# Shaping a minibinder for a DUF3168 domain-containing protein

The surface our binder covers has a helix on one side and an extended loop on the other. It belongs to a DUF3168 domain-containing protein from the Telluria group, and the 70-residue minibinder meets it mainly with side chains from its strands.

Target sequence: MTDPIINIRDALEEALASVDPAIDIVHQGEGYEPLPDRPYCEAYLLPGQPNNATVGAGFYQEQGIFQVTLKYPDGIGTLECATRAGLLRALFKRGATFSSGGVDVQIDRTPELSAGSSEDGHWRQDVRIRWHADIFT

Starting binder sequence: MEFESRREALEFLLNYIIKEYGNEIIEIRISDEQLMVELKKDDFQAFVLDGYLVVFYDAGMYLFPVKGLN

Structure prediction before any mutation:
Amino acid sequence: MTDPIINIRDALEEALASVDPAIDIVHQGEGYEPLPDRPYCEAYLLPGQPNNATVGAGFYQEQGIFQVTLKYPDGIGTLECATRAGLLRALFKRGATFSSGGVDVQIDRTPELSAGSSEDGHWRQDVRIRWHADIFT
Amino acid sequence: MEFESRREALEFLLNYIIKEYGNEIIEIRISDEQLMVELKKDDFQAFVLDGYLVVFYDAGMYLFPVKGLN
């Protein structure tokens, strides 16, 4: 029996990995030694409270945020980071669907971008992607 | 264009969006660093970065040079 959250994570991370041009991805819980000259991103699945569908419905709805934190070395420029954020915004556009293990994950809203900030020699900008998945029991 | 602050540039953009899309607006969020406007069919998200007003709309990214912010 596979926890639906695992399938949701797989669907969203597979979609993220499909982006072209490629970028190094640090998945939640993995070790990574950042290279000072290479952009990378960190992927976080942040499940929220499931939506109420347990009484008489035969399914429930998982929902939450998939956060992609872009990390660009200082000196590459904030506009290249913003361009990557735009690619993610287009990939995870409102209404897009991604599937894994029989679970369909749907994007609820156009991804929200943070304003960005400089931290530890990198420019950071977050892409927050709202999703839901109906889980049939 | 010249603005005294990032917020002024974002408010300028917000006023344009209200003029052009006013009846489609669902939600406006604005701060000193970013603007977000939710429309019925799309969204605007905007920032001032590196001397540009950077505007995301639909699947596009648009850059408008701004003076006085750097």
């Amino acid at each position: 029996m596979t926890d639906p959250i695992i399938n949701i994570r797989d669907a969203l991370e597979e979609a993220l990995a499909s982006v072209d041009p490629a970028i190094d991805i640090v998945h939640q819980g993995e070790g990574y030694e950042p290279l000072p000259d290479r952009p990378y991103c960190e992927a976080y699945l942040l499940p929220g409270q499931p939506n109420n569908a347990t009484v008489g419905a035969g399914f429930y709805q998982e929902q939450g945020i998939f956060q992609v934190t872009l990390k660009y070395p200082d000196g590459i420029g904030t506009l290249e980071c913003a361009t990557r954020a735009g690619l993610l915004r287009a990939l995870f556009k409102r209404g897009a669907t991604f599937s894994s293990g029989g679970v369909d994950v749907q994007i609820d809203r156009t991804p929200e971008l943070s304003a960005g900030s400089s931290e530890d020699g990198h420019w950071r900008q977050d892409v927050r992607i709202r999703w839901h998945a109906d889980i049939f029991t | 264009m010249e603005f005294e602050s990032r917020r002024e540039a974002l408010e300028f953009l917000l006023n344009y969006i209200i003029k052009e899309y006013g009846n489609e607006i669902i939600e406006i969020r604005i701060s000193d660093e970013q603007l977000m406007v939710e429309l019925k069919k799309d969204d605007f998200q905007a920032f001032v970065l590196d001397g540009y007003l950077v505007v995301f709309y639909d699947a596009g990214m648009y850059l408008f040079p701004v003076k006085g912010l750097n």

The target's helix presents L79, A82, T83, G86 and R89, and its loop runs from T110 to A115. Every structure here, and every gain, loss or tie, is a computational estimate rather than a measurement. Each round makes one change to the baseline, the best binder so far.

## Round 1: F56→Y

How does F56→Y change affinity for the target?

Result: It probably raises it, and Y56 enters the baseline. On the binder's fourth strand, F56 rests against target A82, G86, R89 and L113. Tyrosine keeps that seat and adds a hydrogen bond to the A82 backbone. The new hydroxyl plausibly explains the gain, even as binder Q34 loses its bond to the L113 backbone.

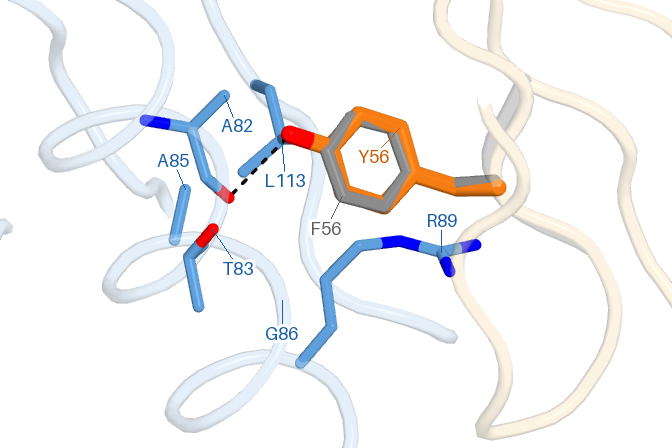
F56→Y beside target A82, G86, R89 and L113, with the old side chain gray, the new one orange and target residues blue. Throughout, dashed lines are the polar contacts of just the one model drawn; the text goes by what most predictions agree on, which may be fewer bonds.

## Round 2: Q45→F

Consider Q45→F. Does it raise, lower or preserve binding?

Result: It is predicted to lower it sharply, so Q45 stays. From the third strand, this glutamine hydrogen-bonds to the backbone of target P111 and L113 and leans on E112. Phenylalanine cannot make those bonds, which may be why the variant has no reliable placement on the target.

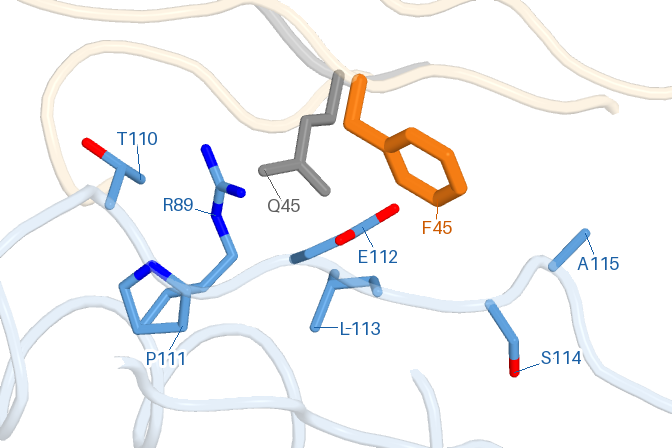
Q45→F by target P111, E112 and L113.

## Round 3: M36→Y

Is the M36→Y variant a weaker or stronger partner?

Result: Neither, by the prediction, and the baseline stands. M36, on the second strand, lies against target E112, while the tyrosine finds no lasting contact. This suggests that methionine contributes little here.

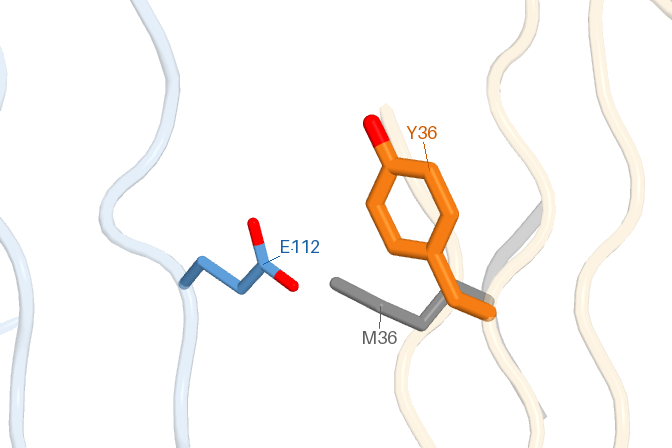
M36→Y near target E112.

## Round 4: K41→D

What happens to binding in the K41→D variant?

Result: It likely stays put, and we keep K41. This loop lysine has no consistent hold on the target. With aspartate, the binder's backbone hydrogen-bonds to target R94, but neither that bond nor the reversed charge brings an evident benefit.

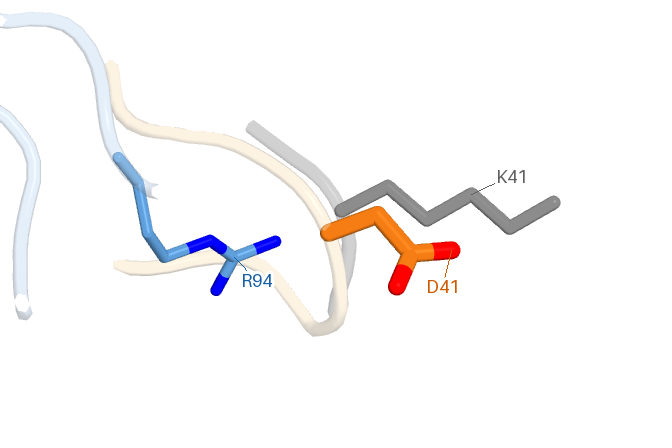
K41→D near target R94.

## Round 5: D43→N

How does D43→N change affinity?

Result: It probably raises it, and N43 is carried forward. On the third strand, D43 sits against target T110. Asparagine does the same and adds a hydrogen bond to target R89, while neighbouring binder D42 gains one to T110. A neutral amide may let this corner settle better than adjacent, mutually repelling carboxylates do.

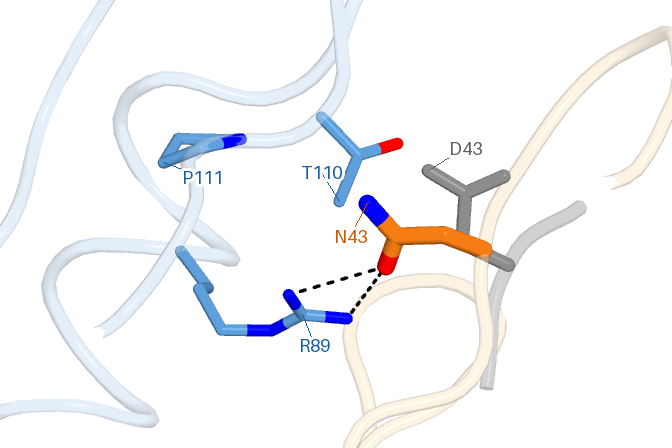
D43→N with target R89, T110 and P111.

## Round 6: M36→Y

Consider M36→Y on the baseline that now carries N43. Does it raise, lower or preserve binding?

Result: It is predicted to raise it, and Y36 joins the baseline. This time the second-strand methionine lacks a stable contact, and tyrosine lies against target E112. The same change was neutral in round 3, so N43 may have shifted the fit enough to bring the ring into play.

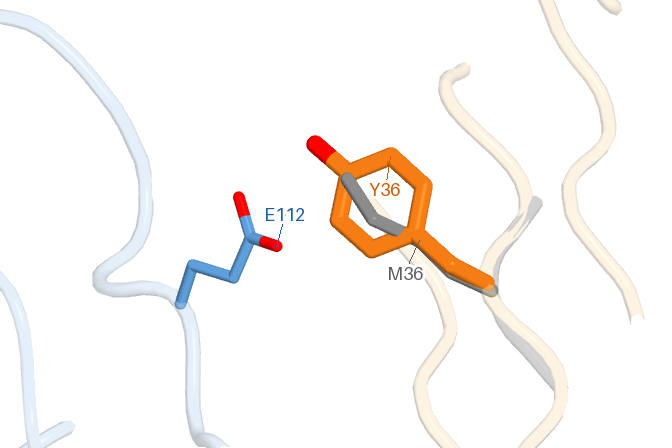
M36→Y beside target E112.

## Round 7: D42→P

Is the D42→P variant a weaker or stronger partner?

Result: Much weaker, in the model, so D42 remains. This loop aspartate hydrogen-bonds to target T110, which proline only grazes, and binder F47 also loses contact with target A115. The missing bond is a likely cause, perhaps compounded by proline's rigid backbone.

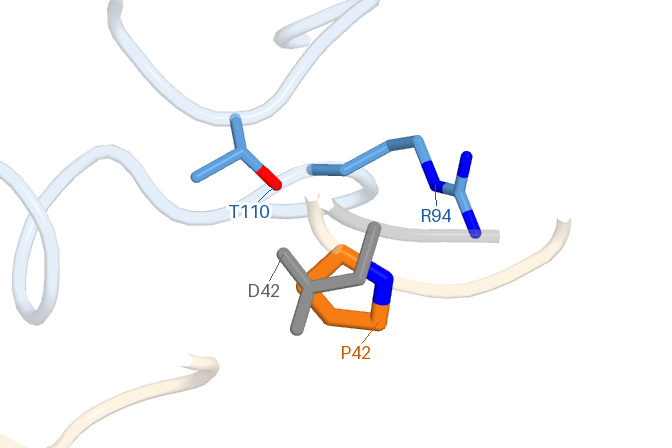
D42→P near target R94 and T110.

## Round 8: K41→N

What happens to binding in the K41→N variant?

Result: It likely falls steeply, and K41 is retained. The loop lysine now just brushes target R94, whereas asparagine makes a backbone hydrogen bond to it. Aspartate made that bond without harm on an earlier baseline, so the contacts do not explain this drop.

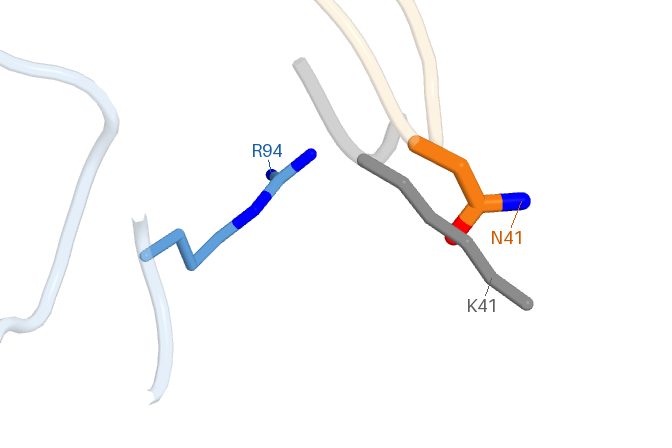
K41→N near target R94.

## Round 9: Q45→E

How does Q45→E change affinity?

Result: It probably lowers it greatly, and we keep Q45. On the third strand, glutamine touches target E112 and L113 and bonds to the L113 backbone. Glutamate has nearly the same shape, but loses that bond and sets a negative charge beside E112. Both effects plausibly hurt, and a bond regained between binder Q34 and the L113 backbone does not compensate.

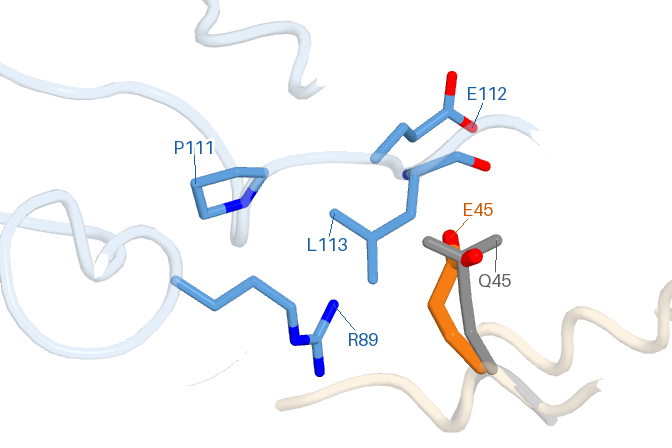
Q45→E by target P111, E112 and L113.

## Round 10: L63→F

Consider L63→F. Does it raise, lower or preserve binding?

Result: It is expected to preserve it, leaving the baseline as it is. L63, on the fifth strand, scarcely reaches target L79, while phenylalanine covers both L79 and A82. However, binder M61 shifts from A82 toward target G86 and L87, and binder D50 loses its hydrogen bonds to target T78. The gains and losses may cancel.

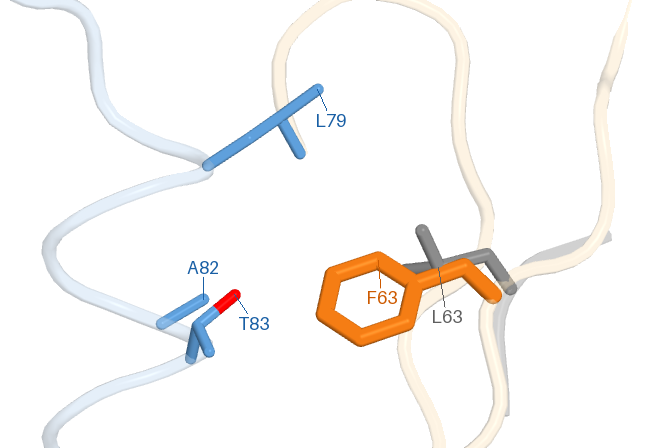
L63→F with target L79, A82 and T83.

## Round 11: Y56→L

Is the Y56→L variant a weaker or stronger partner?

Result: Far weaker, the prediction says, so Y56 stays. The fourth-strand tyrosine spans target A82, G86, R89 and L113 and bonds to the A82 backbone; with leucine, no dependable complex emerges. Phenylalanine holds this site without a hydroxyl, so the ring seems to be what is missed. A flat ring suits the shallow helix surface left by alanine and glycine.

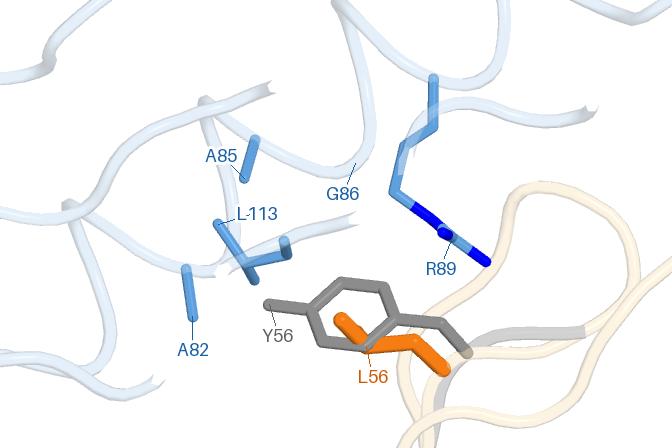
Y56→L among target A82, G86, R89 and L113.

## Round 12: Q34→L

What happens to binding in the Q34→L variant?

Result: It likely goes down, and Q34 remains. This loop glutamine skims target L113, S114 and A115. Leucine settles against A115 and binder Q45 gains a bond to the target's P111 backbone, but binder D50 lets go of target T78. A polar residue may better suit this loop's exposed backbone, though the contacts leave the cause uncertain.

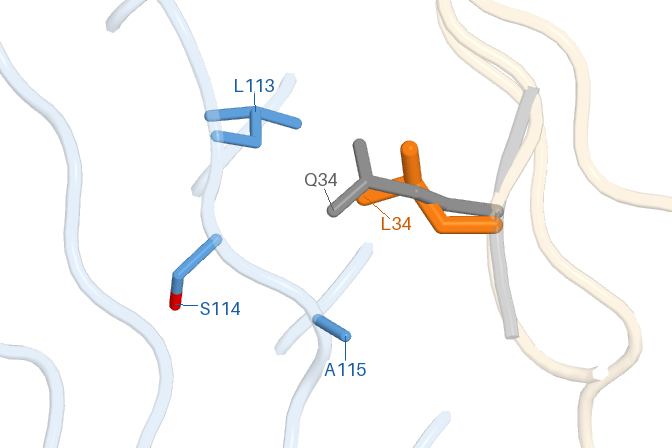
Q34→L near target L113, S114 and A115.

## Round 13: D50→Q

How does D50→Q change affinity?

Result: It probably lowers it drastically, and we keep D50. From a binder loop, aspartate hydrogen-bonds to both the backbone and side chain of target T78 and touches L79. The glutamine variant cannot be placed with confidence. A short, negative side chain suits the start of a helix, where backbone NH groups lie exposed, and a longer, neutral one may fit poorly.

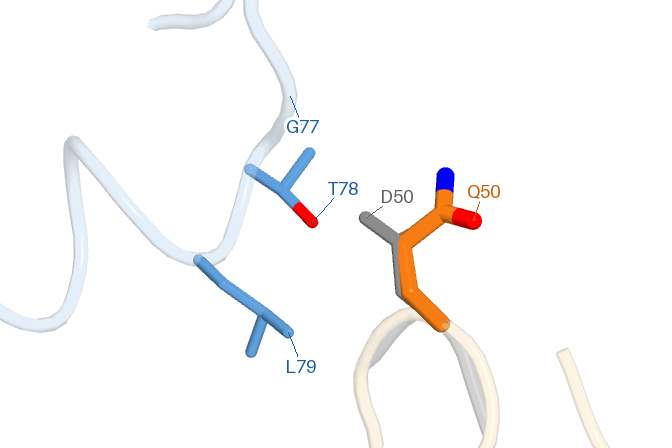
D50→Q near target G77, T78 and L79, with the variant laid onto the earlier design's pose.

## Round 14: F47→N

Consider F47→N. Does it raise, lower or preserve binding?

Result: It is predicted to lower it, so F47 stays. This third-strand ring lies across target L113, S114 and A115. Asparagine trades that coverage for a hydrogen bond to the A115 backbone. Binder Q34 picks up contacts with L113 and A115, while binder D50 loses its bonds to target T78. Broad nonpolar contact seems worth more here than the new bonds.

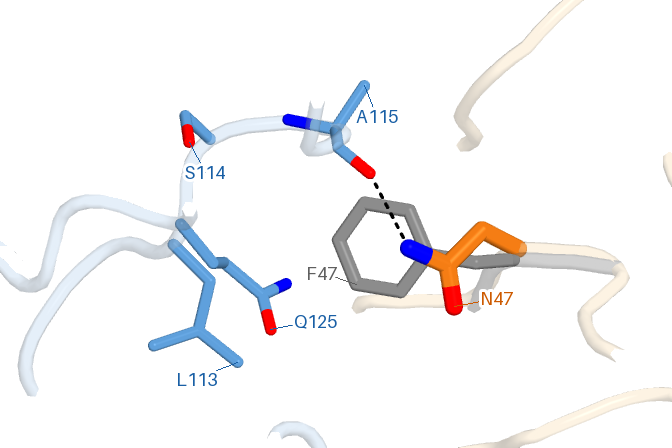
F47→N by target L113, S114 and A115.

## Round 15: Y52→M

Is the Y52→M variant a weaker or stronger partner?

Result: Neither, as modelled, and Y52 is retained. Both side chains reach from the fourth strand to target L79. That leucine appears content with a hydrophobic neighbour, aromatic or otherwise.

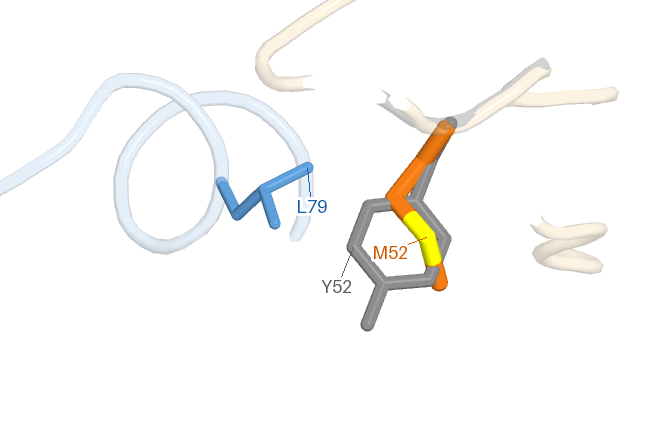
Y52→M beside target L79.

## Round 16: A59→L

What happens to binding in the A59→L variant?

Result: It likely goes down, and A59 remains. This loop alanine nestles against target A90, whereas leucine meets target K93 instead. Exchanging a snug nonpolar contact for a greasy group beside a charged lysine may be a poor trade.

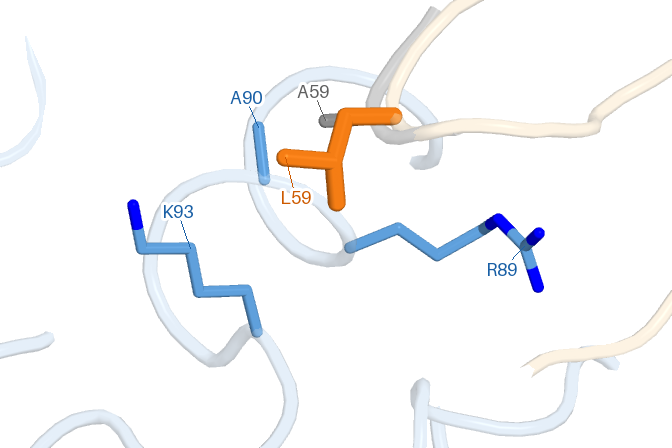
A59→L near target R89, A90 and K93.

## Round 17: A59→Q

How does A59→Q change affinity?

Result: It probably leaves it about unchanged, so we keep A59. Glutamine also moves this loop's contact from target A90 to K93, and binder D50 loses its bonds to target T78. Size alone therefore seems not to be leucine's problem; a polar tip may be more comfortable beside lysine.

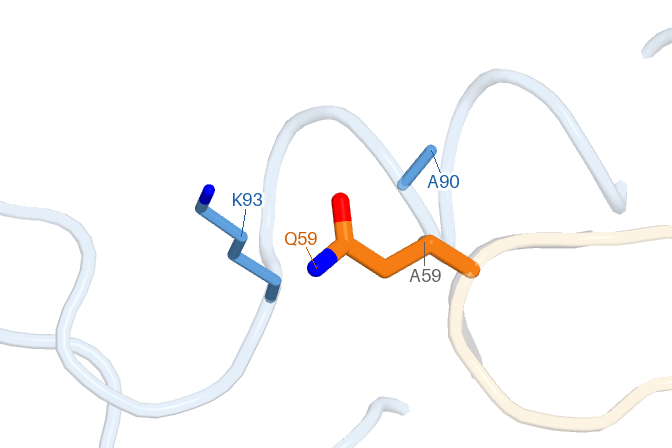
A59→Q near target A90 and K93.

## Round 18: D42→A

Consider D42→A. Does it raise, lower or preserve binding?

Result: It is predicted to lower it severely, and D42 stays. Alanine gives up the loop's hydrogen bond to target T110 and hardly reaches that residue. Binder D58 gains a backbone bond to target R89, and binder D50 loses its bond to the target's T78 backbone. Since alanine fares as badly as proline, the missing carboxylate is a better explanation than rigidity.

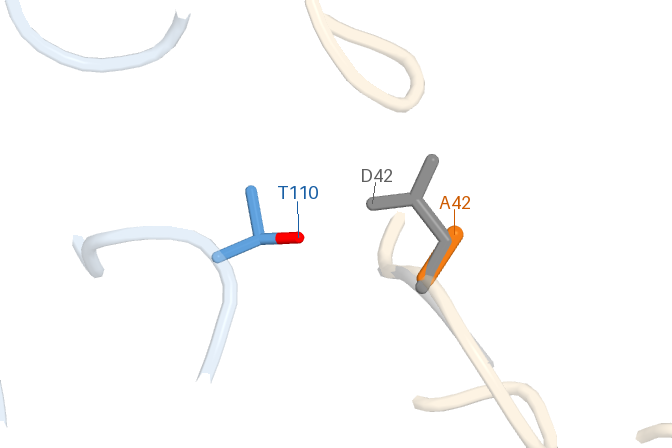
D42→A near target T110.

## Round 19: Q45→I

Is the Q45→I variant a weaker or stronger partner?

Result: Much weaker, by the prediction, so Q45 remains. Isoleucine cannot reproduce the third-strand glutamine's hydrogen bond to the target's L113 backbone, and no trustworthy binding arrangement emerges. Like phenylalanine and glutamate, it lacks a side-chain hydrogen-bond donor, which may be the common fault.

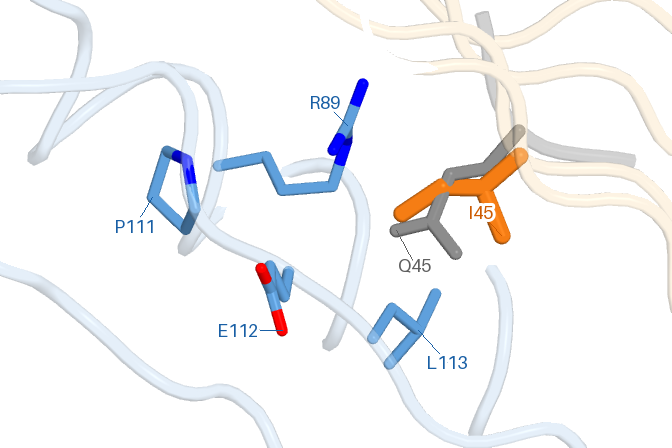
Q45→I by target P111, E112 and L113.

## What this target wants

The best design combines F56→Y, D43→N and M36→Y. It is predicted to bind far better than the starting design, with a confidently modelled interface.

Final binder sequence: MEFESRREALEFLLNYIIKEYGNEIIEIRISDEQLYVELKKDNFQAFVLDGYLVVYYDAGMYLFPVKGLN

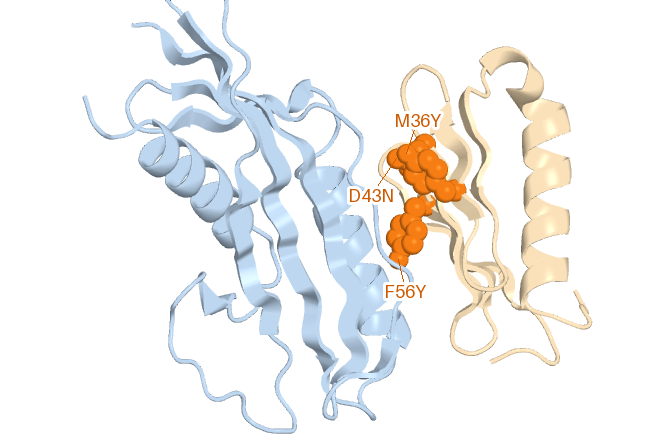
The final complex, with the target pale blue, the binder pale orange and side chains that differ from the start as orange spheres.

Along the target's helix, the predictions favor an aromatic ring at binder position 56, preferably tyrosine for its bond to the A82 backbone. They favor aspartate at 50 beside target T78, and accept tyrosine or methionine at 52 against target L79. Binder M61 covers target A82 and T83, while position 59 takes alanine or glutamine better than leucine.

Along the target's loop, they favor glutamine at binder position 45 for the L113 backbone and phenylalanine at 47 across L113 to A115. Binder D42 and N43 hold target T110, with N43 also reaching R89. Target E112 takes a salt bridge from binder R29 and, once N43 is present, a tyrosine at 36.

The predictions argue against hydrophobic or acidic replacements at binder position 45, losing the ring at 47 or 56, and replacing aspartate at 42 or 50. Leucine at 34 and asparagine at 41 also fare poorly, although each adds a contact.